# Sequence changes in a minibinder against a Sel1 repeat family protein

## Sequences and site

The target is a Sel1 repeat family protein from Alphaproteobacteria, and the sequence shown may be only one domain of it.

Target sequence: MASAFVALGGYYLVGIPNSNVRRDPTRARDMYAYAASYFGDPEAQYRLARLYLDGAGAQRDARQAARWLFLSAQKGQYQAQAMLGSMLFRGDEGIGKQPARGLMWLTLARDSAAGPGDKWVVDLYEDAFQDATPDERAAALQYLEQWLKTSQR

The starting design was a minibinder of 67 residues.

Starting design: DQVRDDLVKLFEQSVKDVKEKMKEKDNDDDDIKDKIAKYKKAVKNTDDFAKIIDYIFEAFDLYMSIR

The predicted pose of the binder on its target:
Amino acid sequence: MASAFVALGGYYLVGIPNSNVRRDPTRARDMYAYAASYFGDPEAQYRLARLYLDGAGAQRDARQAARWLFLSAQKGQYQAQAMLGSMLFRGDEGIGKQPARGLMWLTLARDSAAGPGDKWVVDLYEDAFQDATPDERAAALQYLEQWLKTSQR
Amino acid sequence: DQVRDDLVKLFEQSVKDVKEKMKEKDNDDDDIKDKIAKYKKAVKNTDDFAKIIDYIFEAFDLYMSIR
């Protein structure tokens, strides 16, 4: 059921050309919210967060986006890990700056990146790593070790 | 054509999910079975994407109704 709501959300976000299914970003948000909340689907949680970051179908809200990204990232969704990691590292838009925890999430996301479509993930990691202090890099490794120990996969 | 096929596949998966939940809950409701048969027939006979989407929602409503 979750995959149907994610697919329908994608169709409503853009609309279906030459049909009676018009672009409806609010309905796309509702589809993703159903899958994110009721089914806990990490792909839906990531896509819902993207809508809050873009202000599509909902008022732009970086704090709400971060909450959904955290739930998705906890379940191993790597694009959510990258976006959350960057937001925490930079501390933009009212997000409390947490450089070491941000770098931990970016490291996890980088390790999942494969191929040219994921260059943005690698770029976010490399930018944060270069900007991080040695103490922040060391703390990020400790957070990563703790996460791996509790995640077991 | 690709979009219609995708929507029909989503509907068919939704029906499978309903049937699996009926079996899991030991629910043998004839009204649900009749609605599934009606929805399958309607989906086969339409090219209206919004109607196919409506039947996906109807299947979801059936899914939620199973206790």

Every structure and every gain, loss or tie described here was computed, not measured in a laboratory.

The modelled site on the target was mostly greasy and aromatic. Its helices contributed S3, A4, F5, A7, L8, Y11, Y12, R27, M31, Y34, Y38 and F39, and its loops contributed M1, I16, S19, N20 and V21. The binder met this surface with its first and third helices and the loop just before the third. Helix 1 ran past the target's Y11, A4, A7 and M1, using V3, D6, L7, L10, S14 and D17. Helix 3 supplied F49, I53, I56, F57, F60, Y63 and M64, which covered the hydrophobic residues between I16 and F39. In the loop, the binder's D48 hydrogen-bonded to the target's N20, and the backbone of A50 at the start of helix 3 did the same.

Each variant below is compared with the current lead, the best design up to that point.

## The Y11 contact and the middle of helix 3

The first variant combined L7R on helix 1 with F57Y on helix 3. In the starting design, L7 lay against the target's Y11, while F57 was packed among F5, L8, R27 and M31. The double variant is expected to be a weaker binder, so the starting design remained the current lead. The model gave no reliable placement for either new side chain. Both mutations brought polarity to greasy contacts, and the charge of R7 may have been the more costly, though the pair cannot be separated.

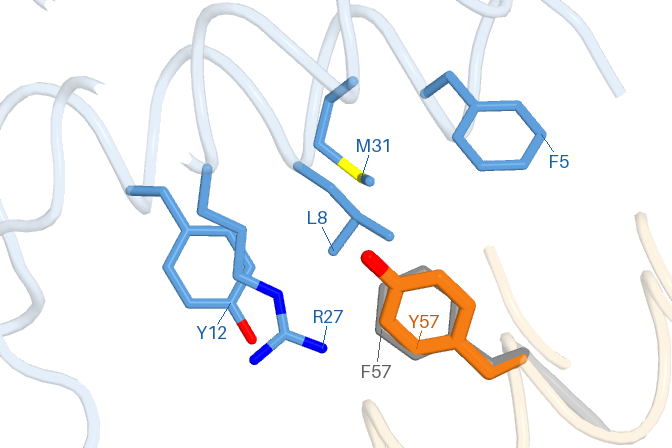
Close-up of F57Y, laid onto the earlier design's pose, with the old side chain in gray, the new one in orange and the target's F5, L8, Y12, R27 and M31 in blue. Here and below, any dashes link polar atoms that lie close in one sampled model; the text follows the consensus of the predictions, so the two can differ.

The next variant carried Y63F alone, near the end of helix 3, where Y63 rested on the target's M1. It is expected to bind about as well as the current lead, and was not carried forward. F63 kept M1 and also reached the target's F39, while the binder's F57 lost its contact with R27. The tyrosine hydroxyl probably contributed little here, since the ring alone sufficed.

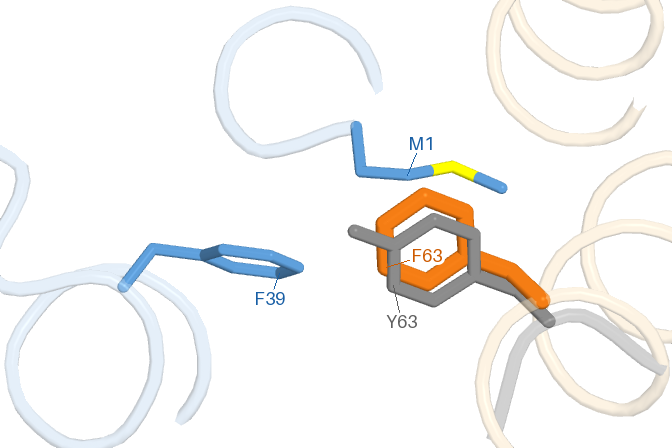
Close-up of Y63F beside the target's M1 and F39.

## The loop at N20 and the hydrophobic end of helix 3

D48M changed the loop residue that hydrogen-bonded to the target's N20. This variant is expected to be a weaker binder, and the lead stood. M48 had no dependable position in the model. A likely reason is that methionine's side chain cannot replace the hydrogen bond that aspartate made to a polar asparagine.

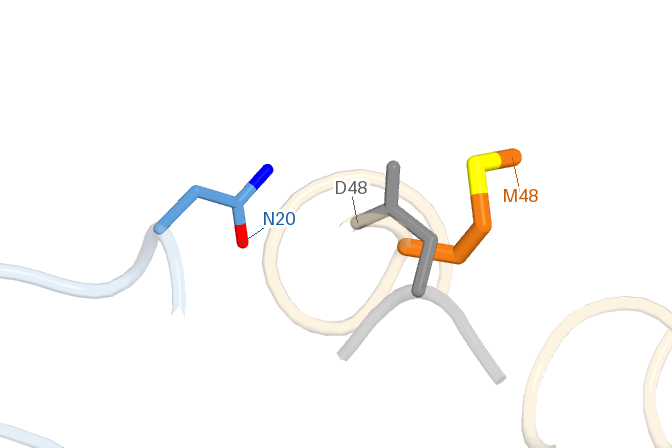
Close-up of D48M near the target's N20.

L7D and F60L were then tried together. L7 still touched the target's Y11, and F60 filled a space bordered by M1, F5, Y34 and F39. The pair is expected to be a weaker binder than the current lead, which was kept. Neither replacement could be placed with confidence. Putting a charged aspartate where leucine met an aromatic ring is a plausible cause, but the smaller L60 may have contributed as well.

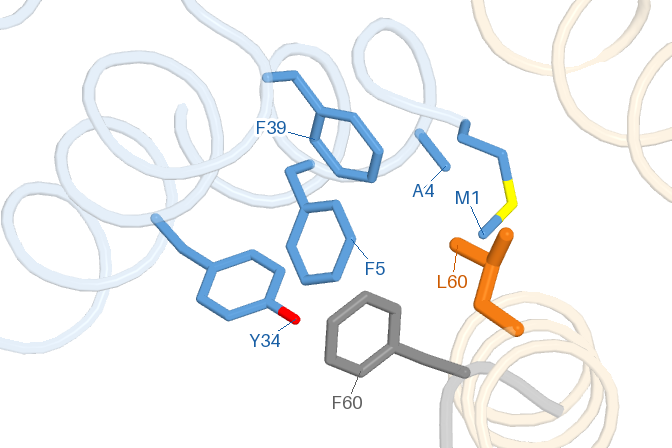
Close-up of F60L with the target's M1, A4, F5, Y34 and F39.

## Around M1 and Y11

The following variant joined D17L on helix 1 to Y63W on helix 3. D17 both packed against the target's M1 and hydrogen-bonded to its backbone; Y63 touched M1 too. Predicted binding was essentially unchanged, and the lead stayed in place. L17 and W63 both kept their packing on M1, but the hydrogen bond was gone, as was the contact between F57 and the target's R27. Hydrophobic contact with M1 may have made up for the lost polar one.

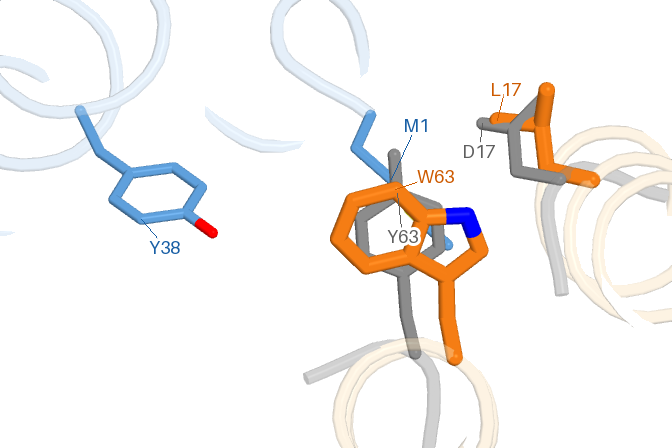
Close-up of D17L and Y63W around the target's M1 and Y38.

D6N and S14D, both on helix 1, came next. D6 hydrogen-bonded to the target's Y11, and S14 sat against M1. The variant is expected to be neither clearly stronger nor clearly weaker, so neither mutation was adopted. N6 preserved the bond to Y11 and D14 the contact with M1, although D17 lost its bond to the M1 backbone and F57 its contact with R27. Asparagine, also polar, probably served Y11 much as aspartate had.

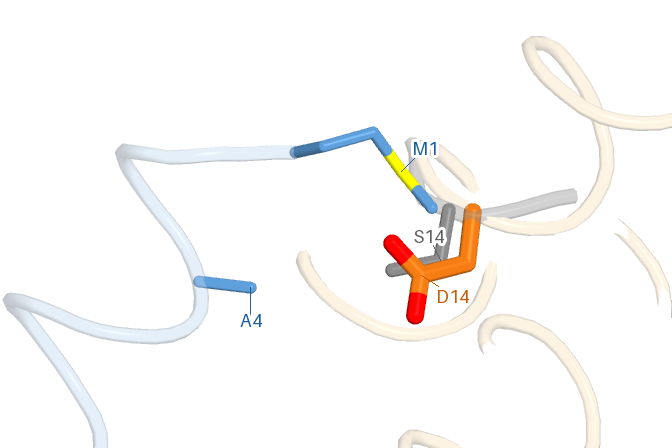
Close-up of S14D near the target's M1 and A4.

D6H tested the same helix 1 position by itself, again replacing the aspartate bonded to the target's Y11. It is expected to be a stronger binder and became the current lead. H6 kept the hydrogen bond and also packed on Y11, while F57 again lost R27. Histidine probably suits this spot because it is both polar and aromatic, and so can bond to a tyrosine and stack against it.

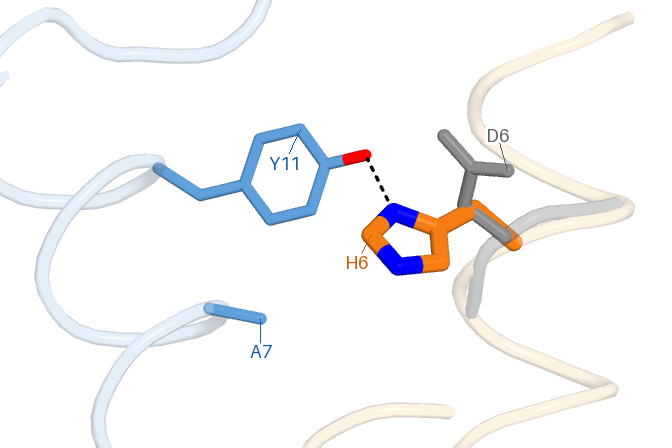
Close-up of D6H with the target's A7 and Y11.

## The I16 edge and the aromatic cluster

V3R and D48F were added to the new lead together. V3, near the start of helix 1, packed on the target's Y11 and I16, and D48 was the loop residue associated with N20. This variant is expected to be a far weaker binder, and the lead was retained. Neither new side chain had a trustworthy pose. The likely trouble is a mismatch of polarity at both places, with a charge set against greasy residues and a greasy ring against a polar one.

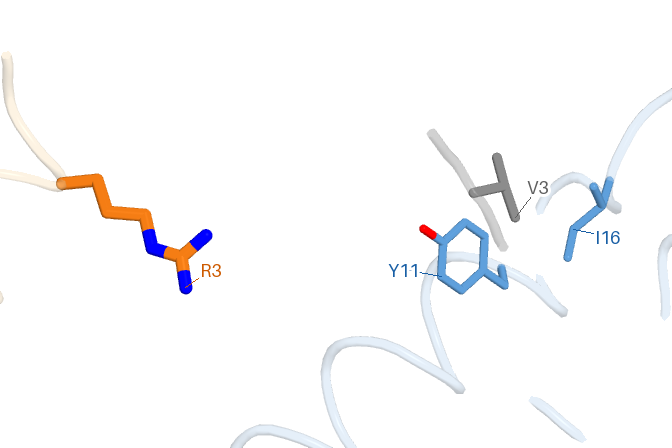
Close-up of V3R, laid onto the earlier design's pose, near the target's Y11 and I16.

D17S was paired with F60W. In the current lead, D17 packed on the target's M1 and bonded to its backbone, and F60 touched M1 and F5. The result is expected to bind about equally well, so the lead did not change. S17 still met M1 but lost the hydrogen bond, while the larger W60 touched M1, F5, Y34, Y38 and F39. The wider contact of the tryptophan may have offset the lost bond, but the pair leaves this open.

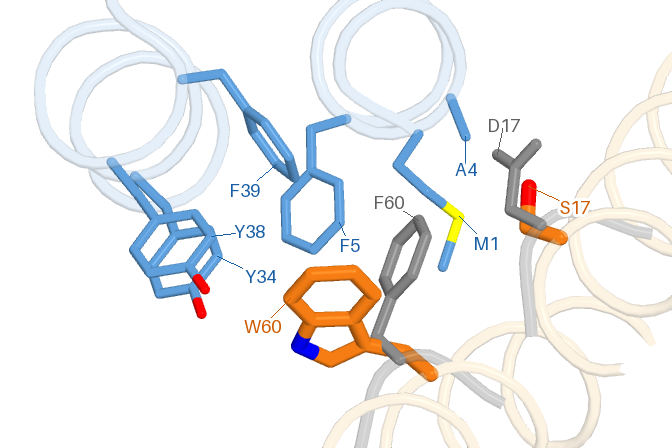
Close-up of F60W and D17S with the target's M1, A4, F5, Y34, Y38 and F39.

H6I and M64Y followed. H6 bonded to and packed on the target's Y11, and M64, near the end of helix 3, lay against Y38. The variant is expected to be a much weaker binder and was dropped. No sound placement emerged for I6 or Y64. Isoleucine cannot form the side-chain hydrogen bond that histidine made to Y11, which may explain part of the loss; the share due to Y64 is unknown.

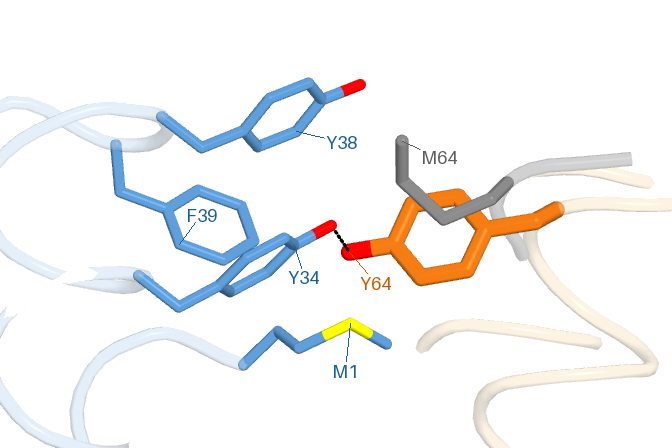
Close-up of M64Y with the target's M1, Y34, Y38 and F39.

## Positions 47 and 58

D47N altered a loop residue with no steady contact to the target. Its expected binding matched that of the current lead, which was kept. N47 made no steady contact either, so a change of charge there probably had little to act on.

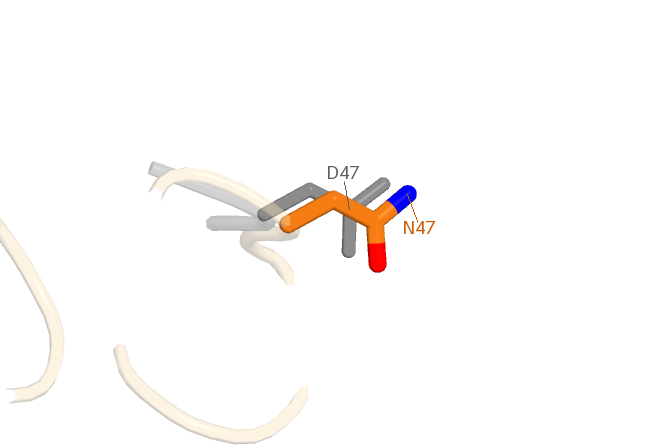
Close-up of D47N, with no target residue close enough to be drawn.

E58K, on helix 3, likewise replaced a residue without a steady target contact. This variant too is expected to perform on a par with the lead, and it was not carried forward. K58 also stayed clear of the target, so even a reversal of charge seems to matter little at this position.

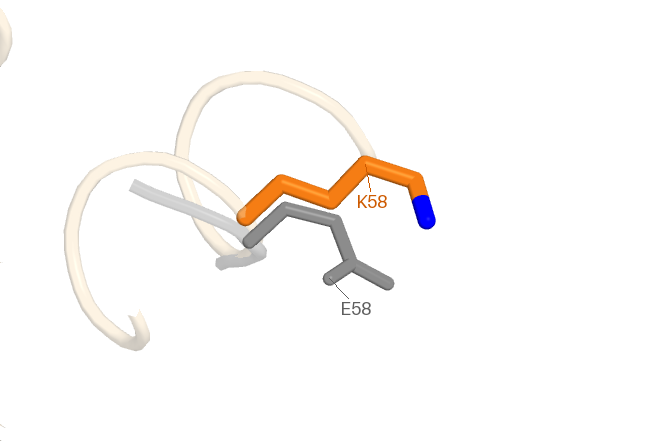
Close-up of E58K, with no target residue close enough to be drawn.

## The alanine surface and the faces of helix 3

L10F was combined with Y63F. L10, in the middle of helix 1, packed on the target's A4 and A7, and Y63 on M1. The variant is expected to be a far weaker binder, leaving the lead as it was. The model could not settle either side chain. Y63F had been neutral alone in the starting design, which points towards L10F without proving it; the bulk of phenylalanine may be too much for this spot.

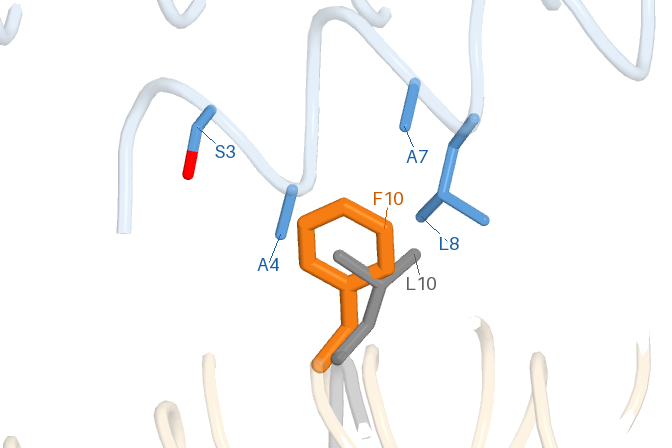
Close-up of L10F with the target's S3, A4, A7 and L8.

F49H and F60I were both on helix 3. F49 packed on the target's I16 and S19, and F60 on M1 and F5. Together they are expected to make a stronger binder, and both entered the current lead. H49 and I60 kept the contacts of the residues they replaced. M64 gained Y34 and F39, while L10 lost A4 and I53 lost Y12. The smaller isoleucine may have left M64 more room, though the credit cannot be divided between the two mutations.

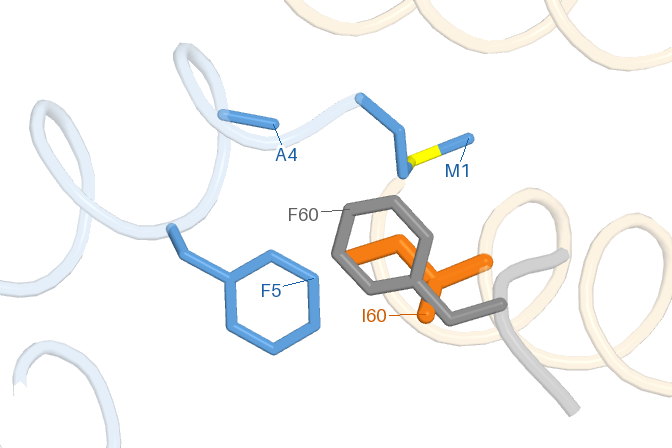
Close-up of F60I with the target's M1, A4 and F5.

V3M and H49S came as a pair. V3 packed on the target's Y11 and I16, and H49 on I16 and S19. The variant is expected to be a far weaker binder, and the lead held. Neither M3 nor S49 had a dependable pose. Serine is much smaller than histidine and may have left I16 poorly covered, but V3M could equally be at fault.

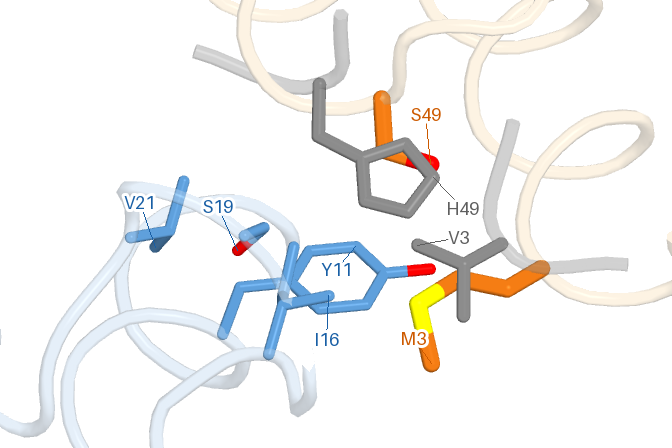
Close-up of V3M and H49S with the target's I16, S19, Y11 and V21.

D17E on helix 1 was tested with I53L on helix 3. D17 packed on the target's M1 and bonded to its backbone, and I53 packed on L8 and V21. This pair, too, is expected to bind much more weakly, and was rejected. Yet E17 and L53 retained every one of those contacts, so the contacts do not explain the loss.

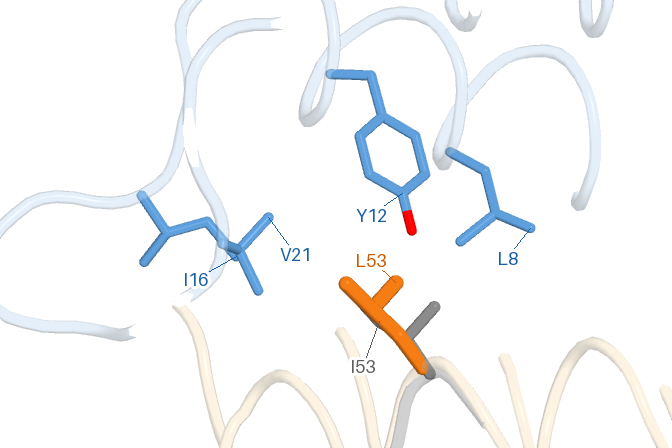
Close-up of I53L with the target's L8, Y12, I16 and V21.

L10V was joined with E24K, both on helix 1. L10 packed on the target's A7, whereas E24 had no steady contact. The variant is expected to be a far stronger binder, and it replaced the current lead. V10 packed on both A4 and A7, and K24 still touched nothing steadily. A smaller hydrophobic side chain may fit better against the two alanines, but a contribution from E24K cannot be excluded.

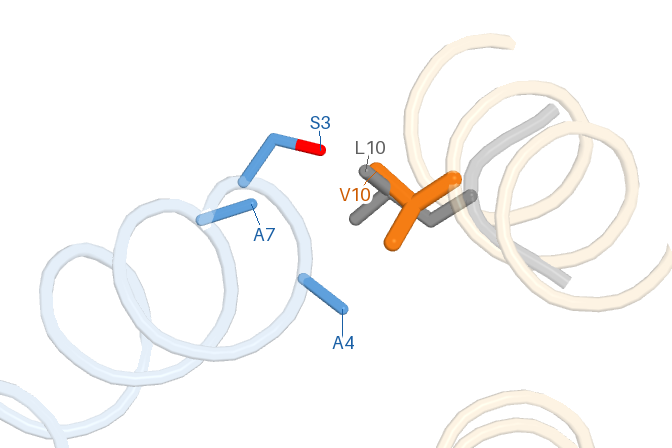
Close-up of L10V with the target's S3, A4 and A7.

## The final complex

This last lead was the best design overall. It carried D6H, L10V, E24K, F49H and F60I, and is expected to be a far stronger binder than the starting design.

Final design: DQVRDHLVKVFEQSVKDVKEKMKKKDNDDDDIKDKIAKYKKAVKNTDDHAKIIDYIFEAIDLYMSIR

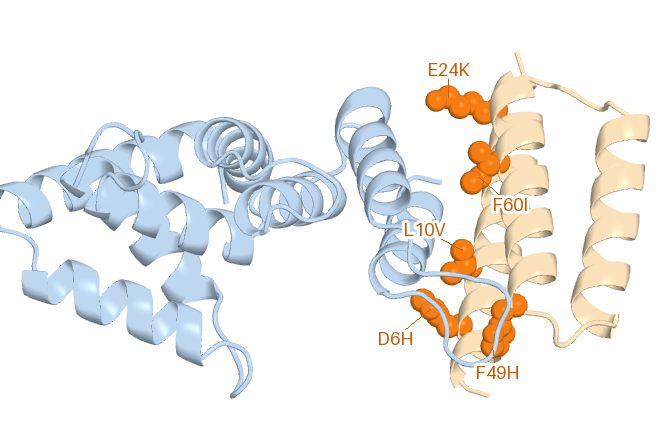
The whole final complex, with the target in pale blue, the binder in pale orange and the side chains that differ from the start as orange spheres.

## What this target wants from a binder

The predictions favored a hydrophobic helix 1 with one well-placed polar aromatic residue. At position 6, histidine both bonded to and packed on the target's Y11, and it is the best supported choice because D6H was tested alone. Beside it, V3 and L7 covered Y11, with V3 also reaching I16. Charged replacements at either position appeared only in losing pairs, so they are best avoided, with some doubt about their individual cost. Position 10 faced A4 and A7 and seemed to want a compact hydrophobic residue: valine was in the best pair and phenylalanine in a losing one.

On helix 3, I53, I56 and F57 covered the target's L8, with F57 also touching Y12 and M31. The contact between F57 and R27 seemed dispensable, since it disappeared in neutral variants and in the stronger D6H. I60 and M64 served the hydrophobic group around M1, F5, Y34, Y38 and F39. Position 63 tolerated tyrosine or phenylalanine, and perhaps tryptophan, against M1. H49 suited I16 and S19, although its benefit was never separated from that of F60I.

Polar contacts deserved a case-by-case view. Replacing D48 with methionine was unfavorable on its own, so aspartate is the safer choice in the loop, even though its bond to N20 is not among the final contacts. The bond from D17 to the M1 backbone looked less essential, because two paired variants lost it without a predicted penalty. Finally, retained contacts did not guarantee retained binding, as D17E with I53L showed, so even conservative changes in this interface merit their own test.